# Mutating a minibinder against a rubrerythrin domain protein

The target is a rubrerythrin diiron-binding domain-containing protein from Chloroflexota.

Target sequence: MDLQDVLLQGMKLETDGRKFYMSMMEMMTDAGTQAMFTQLASDEEDHYKFIKRQYDALGEGKGWSLIPEMLLVDAIDAVSVVFPPEKQVLSELPSNPSEEDALLFALAIEDKSFKLYYNSAGIAKDPAAKKLFMQLAGAEQTHFEVLMQRYESRFGYLR

Starting binder sequence: KMSKEEKLDALFALLFSDDEDASGKLYEVSSKIDFSDFDDDEFASEVKEYFKENPNKKAIRRLFFFLLSNEGLEPVLKKLV

Predicted starting complex, target first:
Amino acid sequence: MDLQDVLLQGMKLETDGRKFYMSMMEMMTDAGTQAMFTQLASDEEDHYKFIKRQYDALGEGKGWSLIPEMLLVDAIDAVSVVFPPEKQVLSELPSNPSEEDALLFALAIEDKSFKLYYNSAGIAKDPAAKKLFMQLAGAEQTHFEVLMQRYESRFGYLR
Amino acid sequence: KMSKEEKLDALFALLFSDDEDASGKLYEVSSKIDFSDFDDDEFASEVKEYFKENPNKKAIRRLFFFLLSNEGLEPVLKKLV
């Protein structure tokens, strides 16, 4: 698997995730859940911009670079893409999803992103590339934890 | 080969682990241990019984991650929510 292709897949997942979170923010009625989706959408945009900068750097013959200043974004490259494809847990998000549906689908999105980055870190030979993908995997795990905490507060666990 | 009990013991050991990198290890377990011999109701019942006796919010969040990461176990998640 070509790691440049992984960066392209990552950009797609981050773009699709951002669009999903913005859509859910508009459809949900709970203010706390809306605020969470707004923040997750903002984080996904930051991830996209970082991945795009790394992708462009590789295309210019520059090597892998670590993330520290990436969150200091200064370019707008986003292109609208369709909603994320079906996740393993949920076959299809309903057209009028409940808050619980939205949270479970969001968990599946973050799981998919985590798997992409975690596997990419495992095959990366360049130490900077490996660390970059582990940082991205860690960010998606943090998103998963935020979503799980919201899920518990709204619905509890193991009903 | 592993018994169902041995598979559950391995899973719960990871769910309750102090290891901060448990998510990666849980993802790897889904590729190494075959849980397809469990009936969905049986698996959900075993999990509920275990957490009834051993409540732990962190372990439950890891359980959700594990079930989502293992394609054959997504129906089990549906029985828990």
């Amino acid at each position: 698997m070509d790691l440049q292709d992984v960066l392209l897949q990552g950009m797609k997942l981050e773009t699709d995730g951002r669009k999903f979170y913005m859509s859910m923010m508009e459809m949900m009625t709970d203010a706390g859940t809306q605020a969470m989706f707004t923040q997750l959408a903002s984080d996904e945009e930051d991830h996209y911009k970082f991945i795009k900068r790394q992708y462009d750097a590789l295309g210019e013959g520059k090597g892998w670079s670590l993330i520290p200043e990436m969150l200091l974004v200064d370019a707008i490259d986003a292109v609208s893409v369709v909603f994320p494809p079906e996740k393993q847990v949920l076959s299809e998000l309903p057209s009028n999803p409940s808050e619980e549906d939205a949270l479970l689908f969001a968990l599946a999105i973050e799981d998919k992103s985590f798997k992409l980055y975690y596997n990419s870190a495992g095959i990366a030979k360049d130490p900077a590339a490996k660390k970059l993908f582990m940082q991205l995997a860690g960010a998606e795990q943090t998103h998963f934890e935020v979503l799980m905490q919201r899920y518990e507060s709204r619905f509890g666990y193991l009903r | 080969k592993m018994s169902k009990e041995e598979k559950l013991d391995a899973l719960f050991a990871l769910l309750f682990s102090d290891d901060e990198d448990a998510s990666g290890k849980l993802y790897e377990v889904s590729s190494k241990i075959d849980f397809s011999d469990f009936d969905d109701d049986e698996f959900a019942s075993e999990v509920k019984e275990y957490f009834k006796e051993n409540p732990n919010k962190k372990a439950i969040r890891r359980l959700f991650f594990f079930l989502l990461s293992n394609e054959g176990l997504e129906p089990v998640l549906k029985k828990l929510v």

Every structure and binding effect described here is predicted by computation rather than measured.

## 1. E20Y, F51Y and L68Y

Together, E20Y, F51Y and L68Y are predicted to impair binding severely, so the starting sequence remains the working design. Binder Glu20 has no stable target contact, Phe51 rests on target Leu158, and Leu68 meets target Val89, Leu107 and Phe144. Tyrosine's hydroxyl may suit these greasy surfaces poorly, but the variant cannot be placed reliably enough to tell.

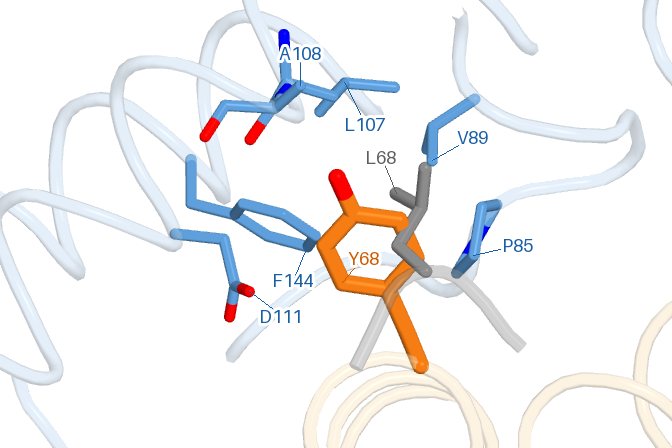
L68Y near target Val89, Leu107 and Phe144, with the old side chain gray, the new one orange and target residues blue. Here and below, any dashes link polar atoms that lie close in one sampled model; the text follows the consensus of the predictions, so the two can differ.

## 2. E20V and R61A

The pair E20V and R61A is predicted to impair binding and is dropped. Binder Arg61 forms a salt bridge with target Glu145 and lies against Met148 and Tyr157. The new contacts are uncertain, but alanine has neither arginine's charge nor its reach, a plausible cost that cannot be separated from E20V.

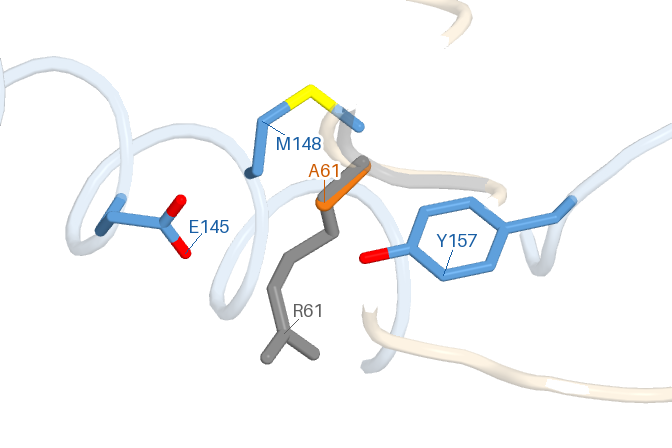
R61A overlaid on the working design's pose, with target Glu145, Met148 and Tyr157.

## 3. R61K and F65M

Combining R61K with F65M is predicted to impair binding, and neither is kept. Lysine preserves the charge facing target Glu145 but offers fewer hydrogen bonds, while methionine removes the binder ring that meets target Phe114 and Phe144. Either could matter, and no dependable complex emerges to show the new contacts.

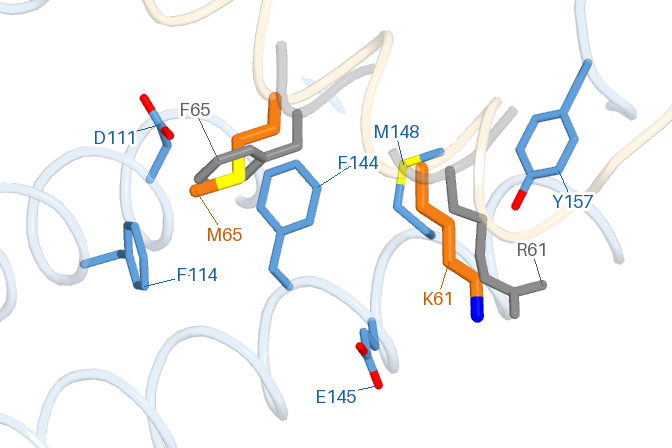
R61K and F65M among target Phe114, Phe144, Glu145 and Met148.

## 4. Y27K

On its own, Y27K is predicted to impair binding sharply and is rejected. Tyr27, on the binder's second helix, lies across target Lys115, Tyr118 and Asn119 and hydrogen-bonds to the last. Lysine's placement is unresolved, but it probably suffers from losing the broad ring and bringing a positive charge near target Lys115.

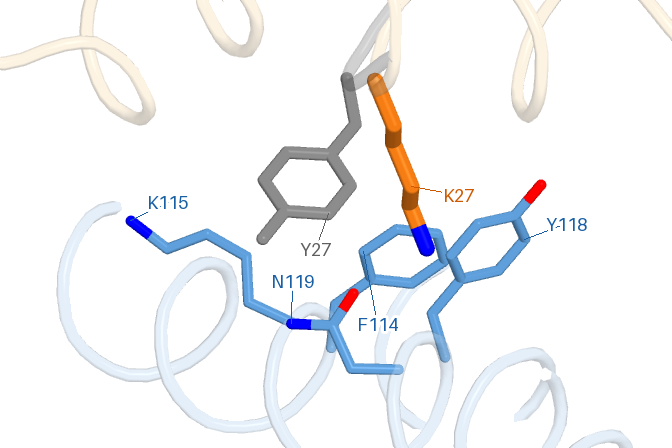
Y27K superimposed on the earlier pose, beside target Lys115, Tyr118 and Asn119.

## 5. F64I and F65R

The variant carrying F64I and F65R is predicted to impair binding, so the working design stands. Binder Phe64 contacts target Met148, Tyr151 and Tyr157, while its neighbor Phe65 covers target Phe114 and Phe144. The new arrangement is unclear, though trading two rings for a smaller side chain and a charged one likely fits this hydrophobic surface less well.

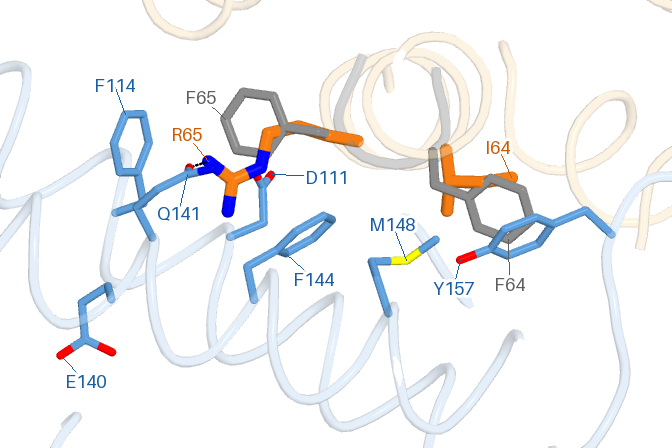
F64I and F65R with target Phe114, Phe144, Met148 and Tyr157.

## 6. G24N, K25R and L63N

Introducing G24N, K25R and L63N is predicted to impair binding greatly, and all are discarded. Binder Gly24 only grazes target Phe114 and Tyr118, Leu63 brushes target Leu158, and Lys25 has no lasting partner. These sparse contacts do not explain the loss, and the variant yields no trustworthy complex.

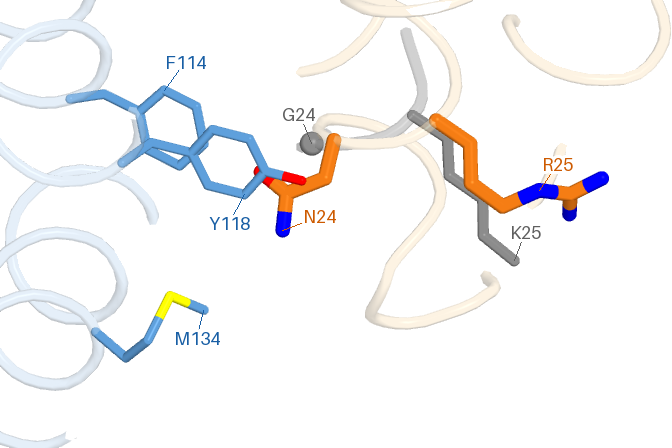
G24N and K25R mapped onto the earlier pose, near target Phe114, Tyr118 and Met134.

## 7. E53K, L68F and S69N

Together, E53K, L68F and S69N are predicted to improve binding, and this variant becomes the working design. Binder Phe68 keeps leucine's contacts with target Leu107 and Phe144, gives up Val89, and adds Ala108 and Asp111. Binder Asn69 leans on target Lys115, replacing serine's hydrogen bond to Asp111.

Binder position 53 stays out of contact, and Phe64 loses touch with target Tyr151. The larger ring at 68 may fill its site better, but no mutation can take the credit alone.

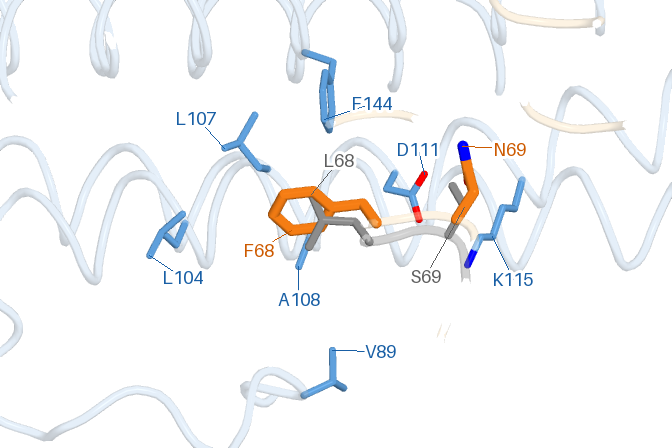
L68F and S69N beside target Leu107, Ala108, Asp111, Lys115 and Phe144.

## 8. Y27I, K57L and F65L

The trio Y27I, K57L and F65L is predicted to impair binding heavily and is set aside. No clear binding mode appears, but the replacements cannot reproduce binder Tyr27's hydrogen bond to target Asn119 or Lys57's salt bridge with target Glu152. Two aromatic rings also disappear, suggesting that hydrophobicity alone is not enough.

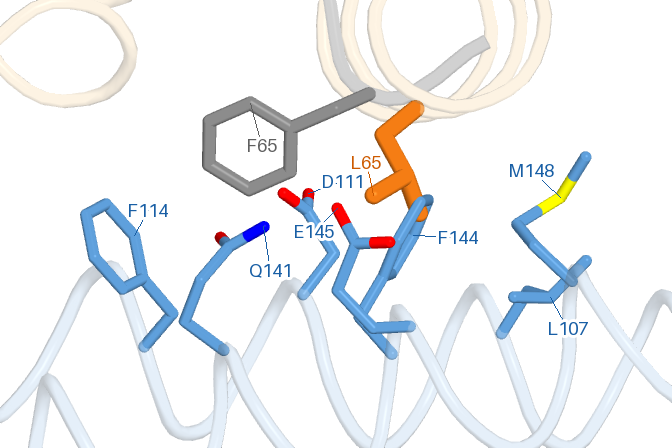
F65L overlaid on the earlier pose, with target Phe114, Gln141 and Phe144.

## 9. F51I, F64L and F65D

Making F51I, F64L and F65D is predicted to impair binding severely, so none is retained. The three binder rings meet target Leu158, Met148 and the patch around Phe144, respectively. Burying aspartate's charge in that patch is probably costly, although the variant's geometry is undetermined and the other mutations may contribute.

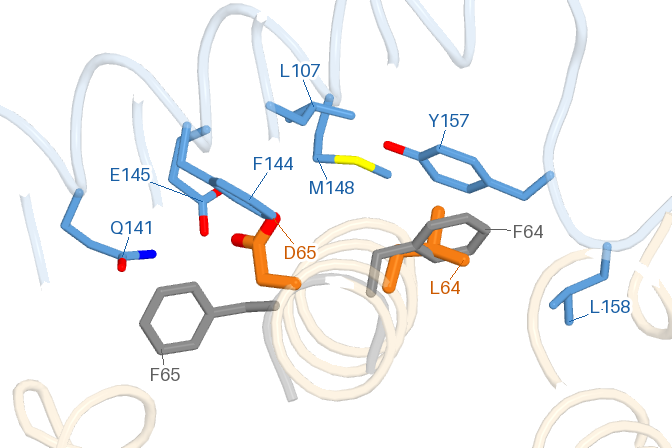
F64L and F65D set on the earlier pose, near target Phe144, Glu145 and Met148.

## 10. F68M and L80I

Pairing F68M with L80I is predicted to impair binding strongly, leaving the working design unchanged. Flexible methionine replaces the binder ring against target Leu107 and Phe144. Isoleucine branches close to the main chain, where binder Leu80 touches target Leu158 and makes a backbone hydrogen bond to Arg159. Both could disturb the fit, but the new contacts are unknown.

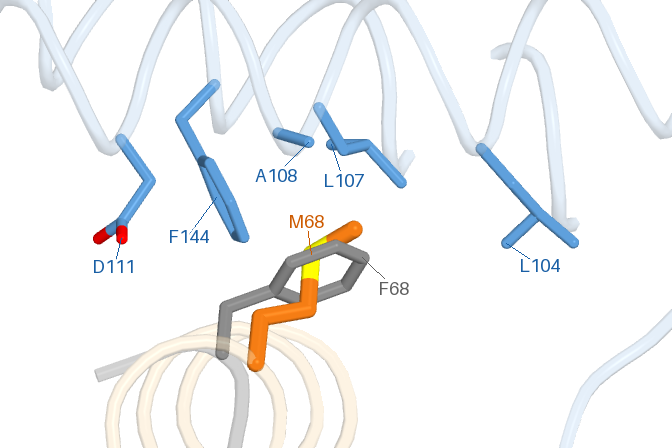
F68M superimposed on the earlier pose, facing target Leu107, Ala108 and Phe144.

## 11. N69W

The single mutation N69W is predicted to impair binding greatly and is dropped. Asn69 sits in a binder loop against target Lys115. Since serine and asparagine are both accommodated here, tryptophan may simply be too bulky, though there is no reliable structure to confirm a clash.

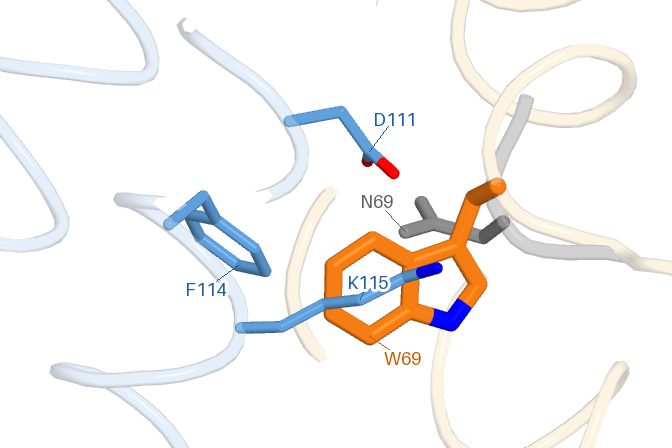
N69W placed on the earlier pose, with target Asp111, Phe114 and Lys115.

## 12. F64W and F68W

Together, F64W and F68W are predicted to impair binding sharply, so both phenylalanines stay. Binder Phe64 rests against target Met148, and Phe68 nestles among target Leu107, Ala108, Asp111 and Phe144. The variant finds no convincing placement, perhaps because at least one site cannot comfortably take a double ring.

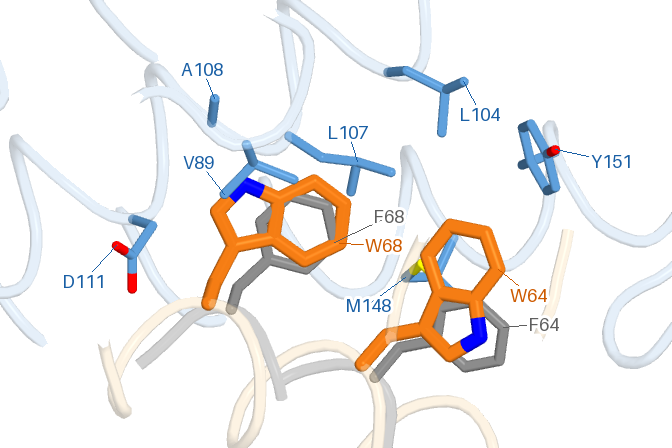
F64W and F68W near target Leu107, Asp111, Met148 and Tyr151.

## 13. G24F

By itself, G24F is predicted to improve binding, and it joins the working design. Where glycine only skims target Tyr118, binder Phe24 presses against target Phe114, Tyr118 and Met134. Binder Asn69 also gains a backbone hydrogen bond to target Lys115. The benefit belongs to this one mutation, most likely because the ring covers hydrophobic surface that glycine leaves unused.

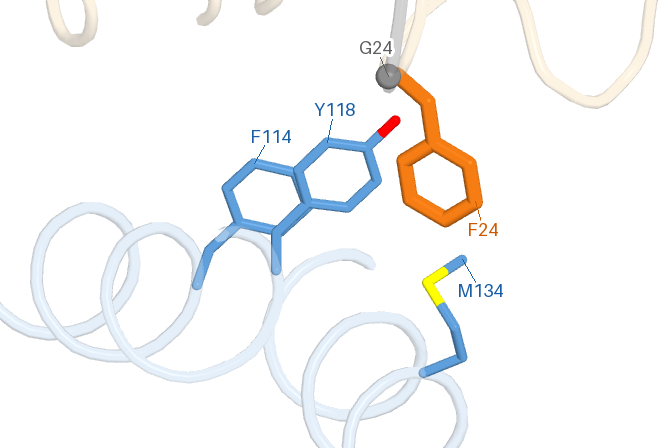
G24F with target Phe114, Tyr118 and Met134.

## 14. V47I, F64L and F68D

The combination of V47I, F64L and F68D is predicted to impair binding severely and is rejected. Binder Val47 has no regular target partner, while Phe64 now meets target Met148 and Leu158. The new interface is unresolved, but shrinking that side chain could cost packing, and binder Asp68 could be repelled by target Asp111.

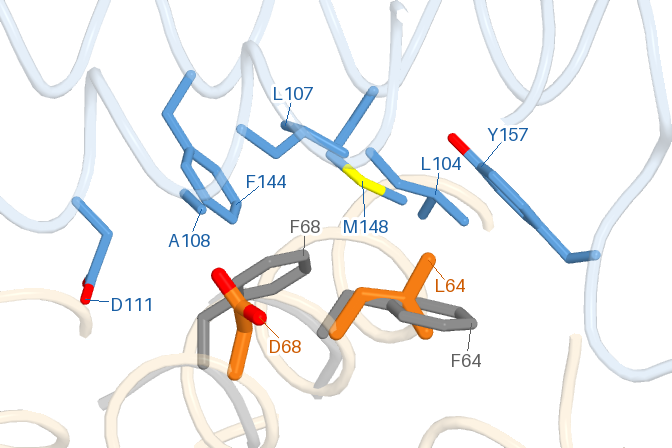
F64L and F68D overlaid on the earlier pose, near target Asp111, Phe144 and Met148.

## 15. I60F, R61K and F65M

Applying I60F, R61K and F65M is predicted to impair binding heavily, and none carries forward. Binder Ile60 fits against target Tyr157 and Leu158, where a ring might crowd. The other two mutations are already unfavorable as a pair in variant 3, and without a credible complex the share due to I60F stays open.

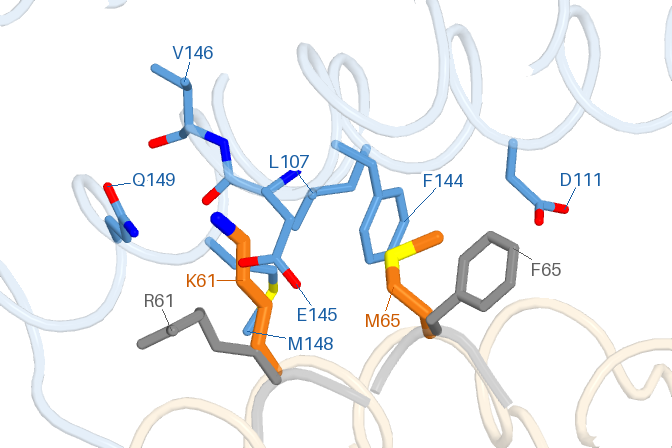
R61K and F65M mapped onto the earlier pose, with target Phe144, Glu145 and Met148.

## 16. F24S, F68L and L80I

As a group, F24S, F68L and L80I are predicted to impair binding greatly, so the working design holds. The binder loses its rings facing target Tyr118 and Leu107, and its side chain beside target Leu158 changes shape. Reduced hydrophobic coverage is a reasonable explanation, though the resulting contacts cannot be assigned.

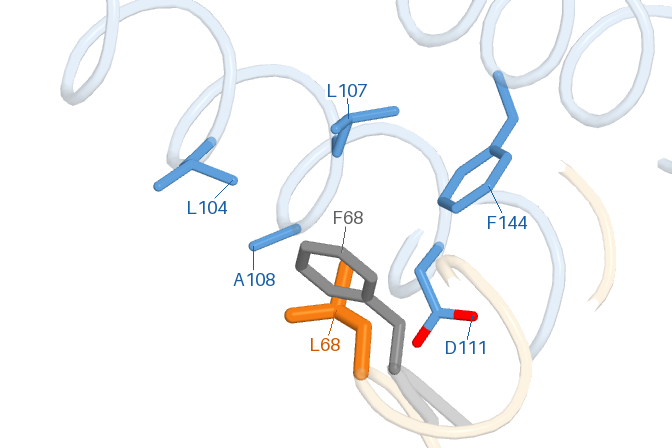
F68L set on the earlier pose, beside target Leu107, Ala108 and Phe144.

## 17. D21N and E28D

The pair D21N and E28D is predicted to improve binding, and both enter the working design. Binder position 21 has no persistent target contact before or after, and Asp28 hydrogen-bonds to target Tyr118 just as glutamate does. The binder sheds a negative charge and shortens a flexible side chain, but the contacts do not explain the gain.

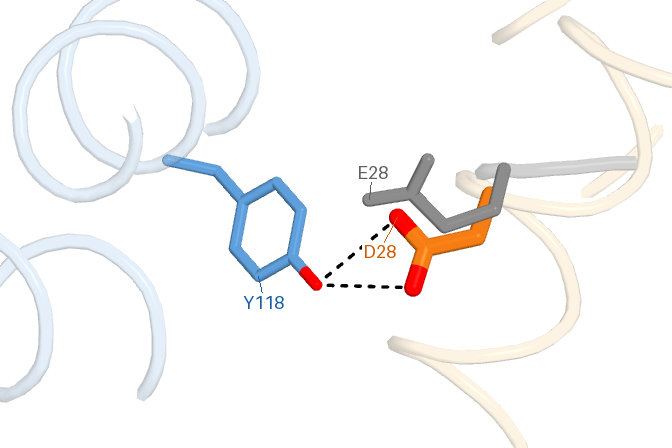
E28D beside target Tyr118.

## 18. E46A, K57G and V81I

Combining E46A, K57G and V81I is predicted to impair binding, and the variant is discarded. Binder position 46 remains off the interface, Gly57 loses the salt bridge to target Glu152, and Ile81 trades target Leu104 for Tyr151 and a backbone hydrogen bond to Arg159.

Elsewhere, binder Arg61 gains a salt bridge to target Glu152, Phe64 shifts from target Leu158 to Tyr157, and Asn69 loses its hydrogen bond to target Lys115. The new contacts apparently fail to offset the losses, and glycine may also destabilize the binder's fourth helix.

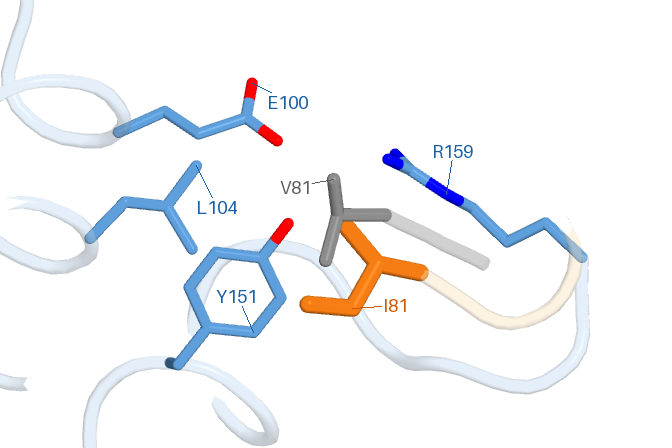
V81I with target Glu100, Leu104, Tyr151 and Arg159.

## 19. F68W, E71Y and L80K

Together, F68W, E71Y and L80K are predicted to impair binding strongly and are not adopted. Binder Trp68 keeps phenylalanine's partners and adds target Leu104, while Tyr71 loses a faint contact with target Lys115. Binder Lys80 extends beyond leucine's contact with target Leu158 to span Gly156 through Arg159, bringing its positive charge close to that arginine.

Binder Ser23 switches its hydrogen bond from target Gln141 to Glu145, Arg61 loses its salt bridge to target Glu145, and Lys57 loses its packing against target Glu152. Repulsion and these disruptions may outweigh the extra contacts.

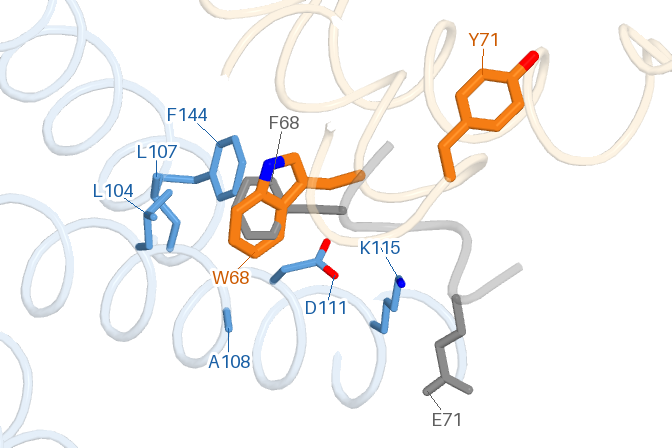
F68W and E71Y near target Leu104, Leu107, Lys115 and Phe144.

## What the predictions favor

The best design is variant 17, which carries D21N, G24F, E28D, E53K, L68F and S69N and is predicted to bind far better than the start.

Final sequence: KMSKEEKLDALFALLFSDDENASFKLYDVSSKIDFSDFDDDEFASEVKEYFKKNPNKKAIRRLFFFLFNNEGLEPVLKKLV

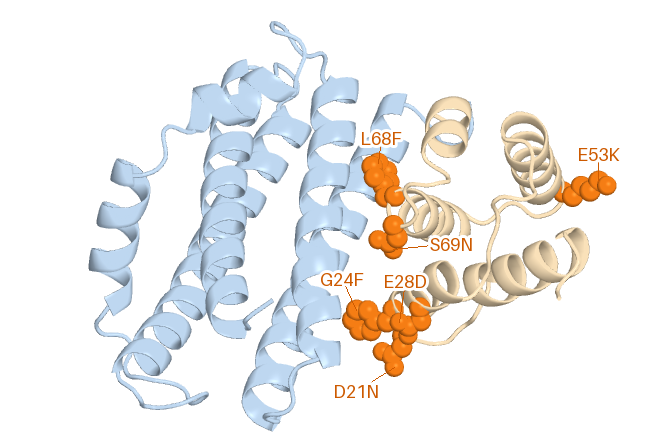
The final complex, with the target pale blue, the binder pale orange and side chains that differ from the start as orange spheres.

The predictions favor an aromatic interface built on the binder's second and fourth helices. On the second, Phe24 and Tyr27 cover the surface around target Phe114 and Tyr118, and each is supported by a single-mutation variant. On the fourth, Phe64, Phe65 and Phe68 cover target Met148, Phe144 and Leu107. Phenylalanine appears preferred at all three, although that evidence comes from combined mutations.

Around this core, the favored binder has Lys57 and Arg61 opposite target Glu152 and Glu145, and compact polar residues at 23, 28 and 69 beside target Gln141, Tyr118 and Lys115. Hydrophobic binder residues Phe51, Ile60 and Leu80 gather around target Leu158.

The predictions argue against lysine at binder position 27 and tryptophan at 69. Less directly, they disfavor charges at 65, 68 or 80, removing the positive side chains at 57 and 61, and shrinking or enlarging the central phenylalanines. The clearest modelled gain comes from adding a ring where hydrophobic target surface lies uncovered.